# Shaping a minibinder against an RCK C-terminal domain-containing protein

An arginine sits on a helix of the target, an RCK C-terminal domain-containing protein, at a site that also takes in strands and loops. Facing it is a helical minibinder of 67 residues.

Target sequence: MDAEQFAARGSRTPAKREPAGAALRRDDERMDVTEVLLPGVGLRYEFTTTDGQRIGVVARRRGDFEFVTYPGDDPDETRVLFRLSAEEADAVTEILGAPRIAERFADLTREVPGLNAGQVEVTAGSPFDGRTLGETRARTRTGASIVAIVRGEDVIASPGPSQTLQAGDILVVIGTQQGITGVERILAG

Starting binder: MSLEDMSRQELIRELAVLIIVAEIFGYELPEDISRLQNAEEIKALDDETLREKIREARRFLERFPFF

Predicted starting complex, target first:
């Protein structure tokens, strides 16, 4: 298991932008999204897909969402396509974000010299078996970042400094190869 | 680490790491940094711009664990 699957959660996906070297970016360089306040209901976001379909997304005050389309020319005539609860909207956000995060990760590790992802096992006998991730000081000592722990069939994504390590854990590490090797040395004692 | 001592390749790699880690952990970065979508866009920045974005990203990330 690699870090790409763990990169999907909660991240903002950057808007598409012009080629490098452009001076400043403006909001008008993005797809046109119009916001309309619906008093007593929420906010409606409106945009047109590349296929020409006009879409409205109503963010209700309760936290749920209603997707609509506009069957005629009247902007007040909408047809509900479907609704999402707040929890369902969170899930869709993760689904839509996961491919972009994975794609960016793959591009950066392929195209940026010296940037690697690796796996480091916490071996039996490691001085860090039963200790916390923060006690390794791995990032400070090596420059590499530990972004996930694979523990049997479980994955602990984005582990904090208080996360306990166990023998048999596989740490997913991002950094230079030298930095990843340094993490191995730290964990081996 | 002093950004003035880093080579161009090291600057590109540092910014790429900050972006990847922030995304994986769900940490927020300044919009101008989070909009960099691929290596080509990072590589197109000049050294001074790279240093500036790294400083800003580090400042934002200092609020979170492991930074």
């Amino acid at each position: 298991m690699d870090a790409e699957q763990f990169a999907a959660r909660g991240s903002r996906t950057p808007a598409k932008r012009e080629p490098a070297g452009a001076a400043l970016r403006r909001d008008d360089e993005r797809m046109d999204v119009t916001e309309v306040l619906l008093p007593g209901v929420g906010l409606r976001y409106e945009f047109t897909t590349t296929d020409g379909q006009r879409i409205g997304v109503v963010a209700r005050r309760r936290g749920d969402f209603e997707f609509v389309t506009y069957p005629g020319d009247d902007p007040d005539e909408t047809r509900v396509l479907f609704r999402l609860s707040a929890e369902e909207a969170d899930a869709v956000t993760e689904i839509l974000g996961a491919p972009r995060i994975a794609e960016r990760f793959a591009d950066l590790t392929r195209e940026v010299p010296g940037l690697n992802a690796g796996q480091v096992e916490v071996t039996a006998g490691s001085p860090f078996d039963g200790r916390t991730l923060g006690e390794t000081r791995a990032r400070t000592r090596t420059g590499a970042s530990i972004v996930a722990i694979v523990r049997g069939e479980d994955v602990i994504a984005s582990p904090g400094p208080s996360q306990t390590l166990q023998a048999g854990d596989i740490l997913v590490v991002i950094g230079t190869q030298q930095g990843i090797t340094g993490v191995e040395r730290i964990l081996a004692g | 680490m002093s950004l003035e001592d880093m080579s161009r390749q090291e600057l590109i790699r540092e910014l790429a790491v900050l972006i990847i880690v922030a995304e994986i952990f769900g940490y927020e970065l300044p919009e101008d940094i989070s909009r960099l979508q691929n290596a080509e866009e990072i590589k197109a920045l000049d050294d001074e711009t790279l240093r500036e974005k790294i400083r800003e990203a580090r400042r934002f990330l200092e609020r979170f664990p492991f930074f």

All structures and binding outcomes here are computed, and none is measured. Each design makes substitutions in the best binder so far, called the parent, and is compared with it.

## 1. R13N/E23L/E40I

Q: Would R13N/E23L/E40I tighten or loosen the grip on the target?

A: Loosen it, the prediction says. In the parent's first helix, R13 lies against target V112, G114, L115 and T176 and hydrogen-bonds to the backbone of P113. Binder E23 touches target I101 and forms a salt bridge with R104, while E40, in the third helix, has no lasting contact. Asparagine lacks arginine's reach and leucine lacks glutamate's charge, but the variant cannot be placed reliably, and no single substitution can be blamed. The parent stays.

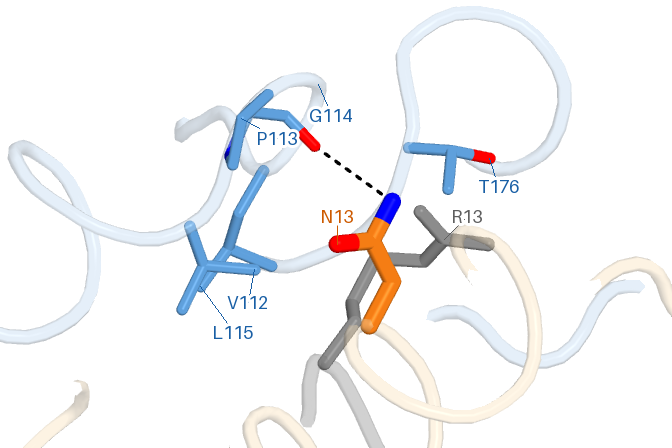
R13N near target V112, P113, G114, L115 and T176, with the old side chain gray, the new one orange and target residues blue. Dashes in these pictures mark polar contacts in a single prediction; the text counts only contacts that most of the models share.

## 2. E23L/E41D

Q: Does E23L/E41D reduce how well the binder holds onto the target?

A: No, the predicted hold is about the same. Leucine cannot keep E23's salt bridge with target R104, though it could suit the hydrophobic I101. Binder E41, in the third helix, has no regular partner to lose. The variant's position is uncertain, so contacts cannot explain the tie, and the parent stays.

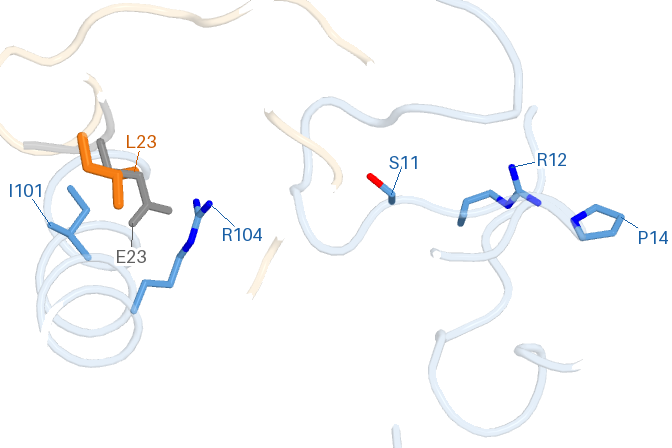
E23L with target I101 and R104 among the residues drawn.

## 3. F67Y

Q: Is the F67Y version a better binder than the parent?

A: No, they are predicted to be on par. The binder's last residue leaves target R139 for L133, G134 and R137, and its backbone hydrogen-bonds to that of I146. As the pose shifts, binder F66 takes over R139 but gives up L133 and P161. Gains and losses in the tail seem to cancel, and F67Y is not kept.

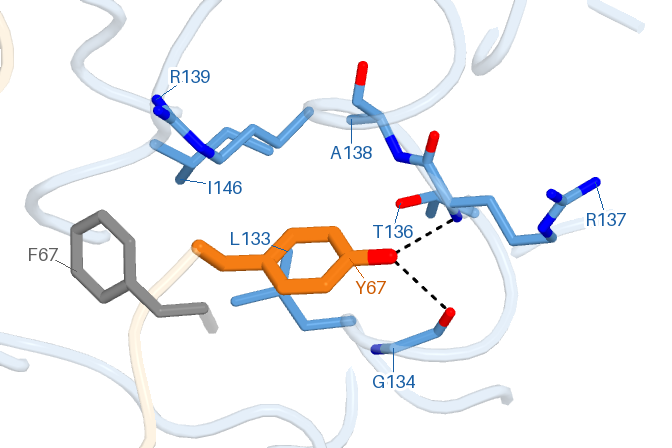
F67Y near target L133, G134, R137, R139 and I146, with the old binder laid onto the new pose.

## 4. E23F/F25Y

Q: Would E23F/F25Y be a step backward for this binder?

A: Yes, predicted binding worsens. E23F puts an uncharged ring in place of the acid that pairs with target R104. F25Y adds a hydroxyl to a first-helix ring that rests on target V147, S158 and P159. No dependable pose emerges, and this design alone cannot separate the two effects. The parent is retained.

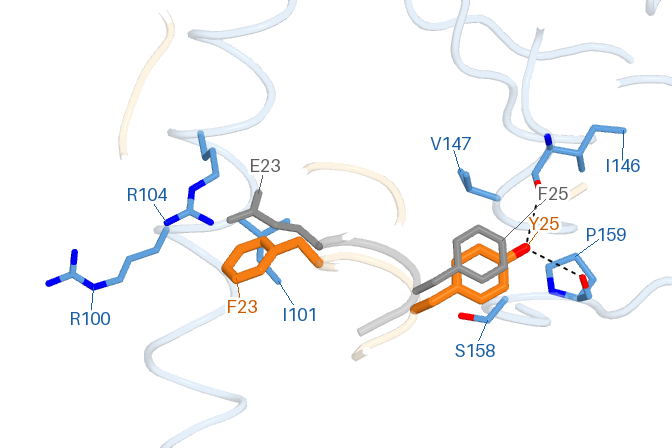
F25Y and E23F with target I101, R104, V147, S158 and P159.

## 5. E23P

Q: Would E23P tighten or loosen the grip?

A: It is predicted to loosen it. Proline has no charge to offer target R104 and no backbone NH to sustain the binder's first helix. Since E23L loses the charge too and its design holds level, helix distortion may be part of the cost. The pose is too uncertain to confirm this, and E23P is dropped.

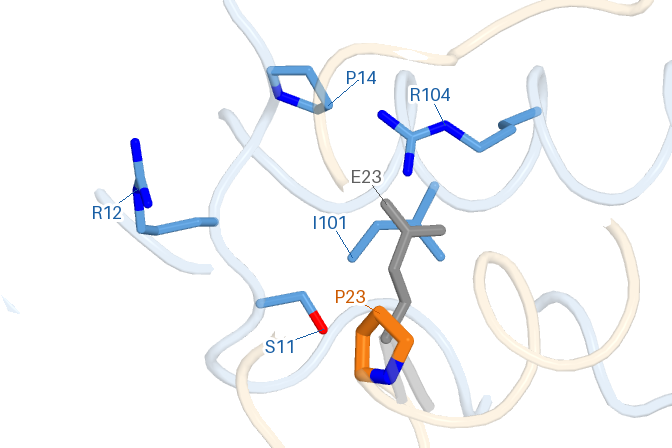
E23P near target I101 and R104, with the variant laid onto the earlier design's pose.

## 6. L36Q/Q37Y/P65I

Q: Does L36Q/Q37Y/P65I weaken the binder's hold?

A: Yes, the computed hold is reduced. In the parent, loop residues L36 and Q37 only graze target R104, while P65 in the tail sits against target P161. The substitutions change polarity and bulk in the loop and remove a rigid ring from the tail. Without a trustworthy pose the cause remains open, and none is kept.

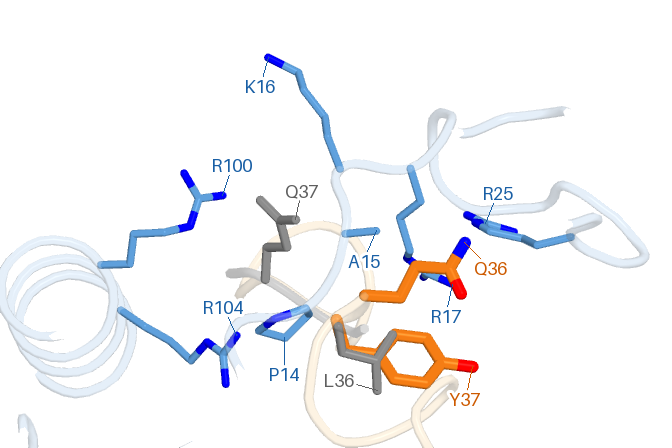
Q37Y and L36Q near target R100 and R104, with the variant laid onto the earlier design's pose.

## 7. F25Y

Q: Does F25Y make a better binder than the parent?

A: Yes, it is the better binder in the prediction. The pose shifts, yet the ring keeps its contacts with target V147, S158 and P159, and the tyrosine now hydrogen-bonds to the backbone of I146 and P159. A hydroxyl on the ring appears to suit a patch that combines hydrophobic surface with available backbone groups. This also points to E23F as the likely problem in design 4. F25Y joins the parent.

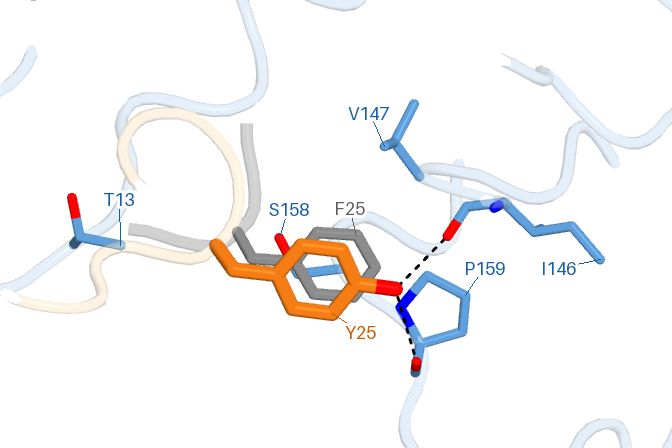
F25Y with target I146, V147, S158 and P159.

## 8. Q9E/F67P

Q: Would Q9E/F67P set the binder back?

A: No, it is a predicted step forward. In the first helix, the current parent's Q9 just brushes target P113, whereas E9 settles against it. At the tail, position 67 moves from target R139 to L133 as the pose shifts. Proline may stiffen the tail while giving that leucine a compact, nonpolar partner. The credit cannot be divided, and both substitutions carry forward.

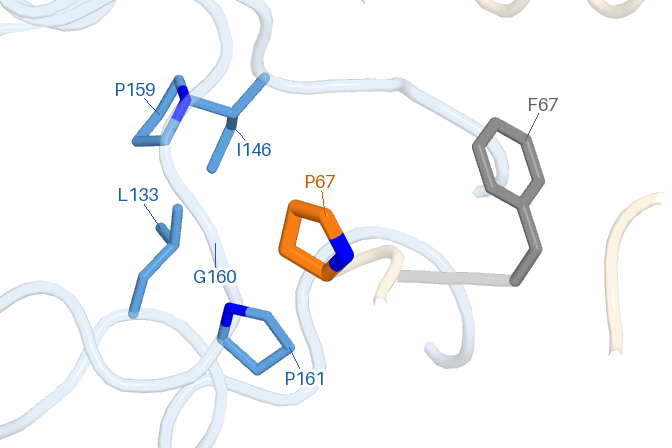
F67P near target L133, G160 and P161, with the old binder laid onto the new pose.

## 9. E23W/L36Y

Q: Would E23W/L36Y make the grip tighter or looser?

A: Much looser, by prediction. Both substitutions put large rings near target R104, where the parent has the E23 salt bridge and a glancing touch from L36. Crowding on top of the lost charge is plausible, but the variant finds no convincing placement and either ring could be responsible. The parent stays.

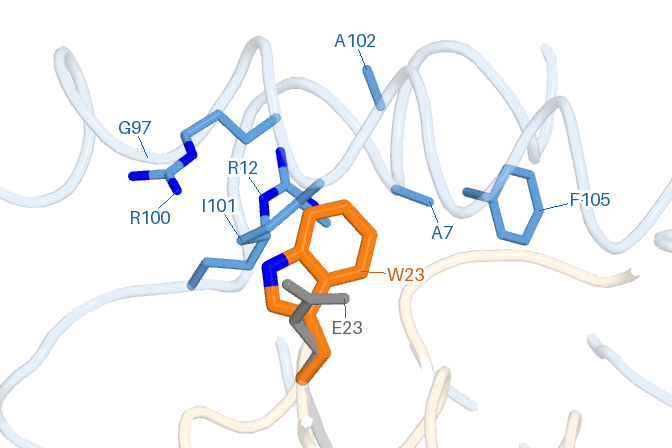
E23W near target R100, I101 and F105, with the variant laid onto the earlier design's pose.

## 10. V17T

Q: Does V17T reduce how well the binder holds on?

A: No, the predicted hold becomes firmer. V17, in the first helix, skims target L115 and S145. Threonine, similar in shape but more polar, skims L115 and I174. These faint contacts do not explain the gain. It may come from the shifted pose, in which binder Q37 hydrogen-bonds to target R104. V17T is carried forward.

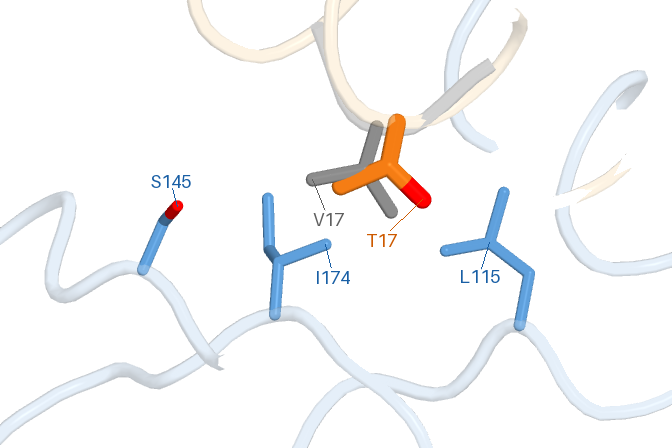
V17T with target L115, S145 and I174.

## 11. E23D/Y27F/E41D

Q: Is the E23D/Y27F/E41D version a better binder than the parent?

A: Yes, it is predicted to be better. D23 keeps the salt bridge with target R104 and the contact with I101, using a shorter side chain. Binder positions 27, in a loop, and 41 have no consistent target contact before or after.

In the shifted pose, binder I19 meets target R104, the backbone of binder S34 hydrogen-bonds to that arginine, and binder I20 reaches target L115. Lost are binder V21's contact with target S145, binder Q37's bond to R104 and binder K43's salt bridge with target E111. The shorter acid may let the helix sit closer, but its effect is not isolated. All three substitutions enter the parent.

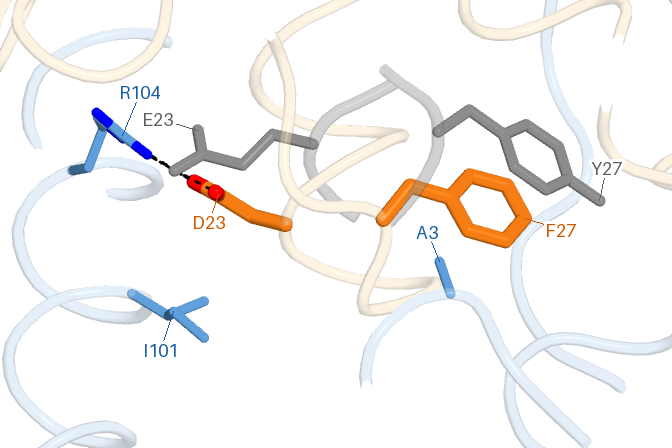
E23D and Y27F with target A3, I101 and R104.

## 12. P65G

Q: Would P65G be a step backward?

A: Yes, predicted binding worsens sharply. P65 rests against target P161, which glycine hardly reaches. Binder P67 also loses target G160 and P161, and a new contact between binder E28 and target R17 does not compensate. Proline probably both supplies a nonpolar surface and holds the tail in shape, while flexible glycine does neither. The parent keeps P65.

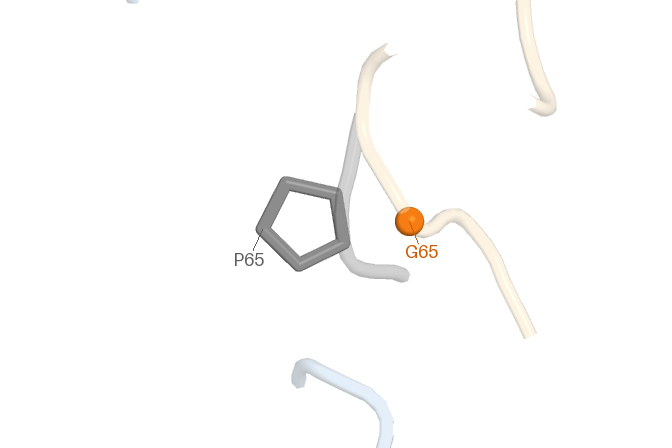
P65G with the old binder laid onto the new pose and no target residue close enough to draw.

## 13. Y25F/N38T/P65G

Q: Would Y25F/N38T/P65G tighten or loosen the grip?

A: Loosen it greatly, according to the prediction. The pose shifts, and F25 ends up on target A148 and V155, without tyrosine's backbone bonds. G65 leaves target P161, and binder P67 loses L133, G160 and its bond to R139. In the binder's loop, T38 presses on target D107, which N38 only grazes, and Q37 picks up target R100 and R104. P65G is very costly even alone, so the share of the other two is unclear. None is kept.

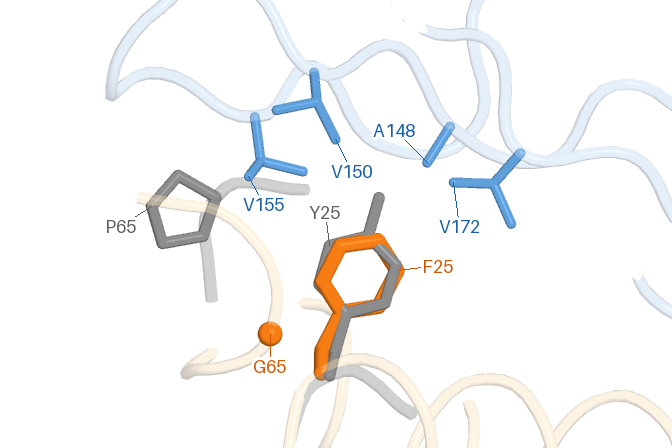
Y25F and P65G with target A148, V150, V155 and V172, the old binder laid onto the new pose.

## 14. Y25N

Q: Does Y25N weaken the hold on the target?

A: Yes, the computed hold is far weaker. Asparagine hydrogen-bonds to target S158 but loses the ring's packing and the backbone bonds to I146 and P159. As the pose shifts, binder N38 gains target D107, but binder I24, P65 and P67 lose their links to target S158, P161 and R139, respectively. Polarity alone seems insufficient without the ring's bulk and reach. Y25 stays.

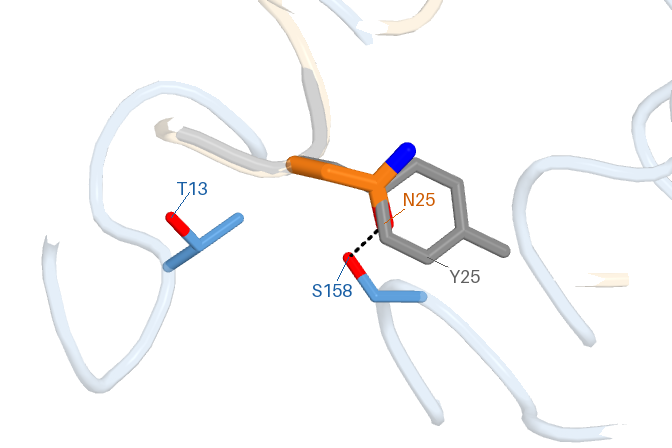
Y25N with target T13 and S158, the old binder laid onto the new pose.

## 15. V21T/Y25F

Q: Is the V21T/Y25F version a better binder than the parent?

A: No, it is predicted to be a much poorer one. In the first helix, T21 turns a slight touch on target S145 into close contact and a hydrogen bond. F25 keeps target V147 and S158 but loses P159 and the backbone bonds, and binder P67 slips off target P161 in the shifted pose. Given design 7, the missing hydroxyl is the likelier cause, though V21T is never tried alone. The parent stays.

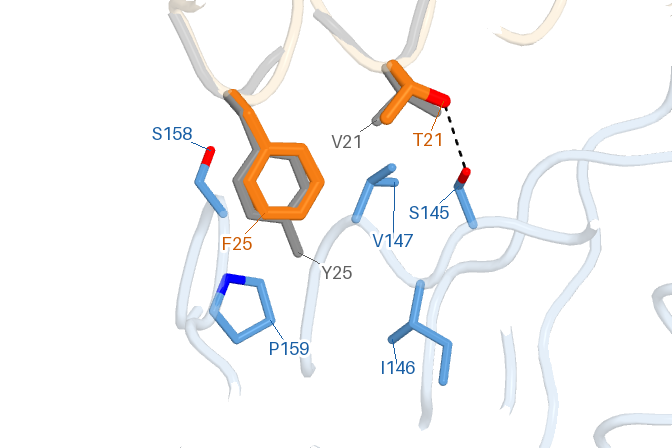
Y25F and V21T with target S145, I146, V147, S158 and P159.

## What this target wants

The best binder overall is design 11, which carries Q9E/V17T/E23D/F25Y/Y27F/E41D/F67P. It is predicted to bind far better than the start, with a confidently modelled interface.

Final binder: MSLEDMSREELIRELATLIIVADIYGFELPEDISRLQNAEDIKALDDETLREKIREARRFLERFPFP

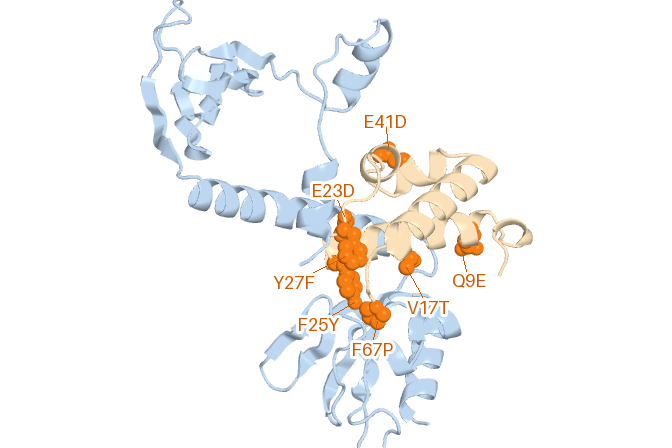
The final complex, with the target pale blue, the binder pale orange and side chains that differ from the start as orange spheres.

The predictions favor a first helix that lays nonpolar I12, A16, I20 and I24 along target V112, L108, F105, L115 and V147, with R13 reaching the backbone of target P113. Binder A39 and K43 add hydrogen bonds at target D107 and E111. These positions are never varied alone, so their support comes from the modelled structure.

At binder position 23, the predictions favor an acid facing target R104, which also bonds to the backbone of binder S34 and L36. Aspartate and glutamate both make the salt bridge. Every design without an acid there has an uncertain pose, although one with leucine holds level.

The clearest preferences are for tyrosine at 25, offering both a ring and a hydroxyl to the patch around target I146, V147 and P159, and for proline at 65 against target P161. Threonine at 17 is favored for less clear reasons, and proline at 67 fits target L133, G160 and P161, though its benefit is not isolated. The predictions argue against proline and probably bulky rings at 23, phenylalanine or asparagine in place of Y25, and glycine at 65.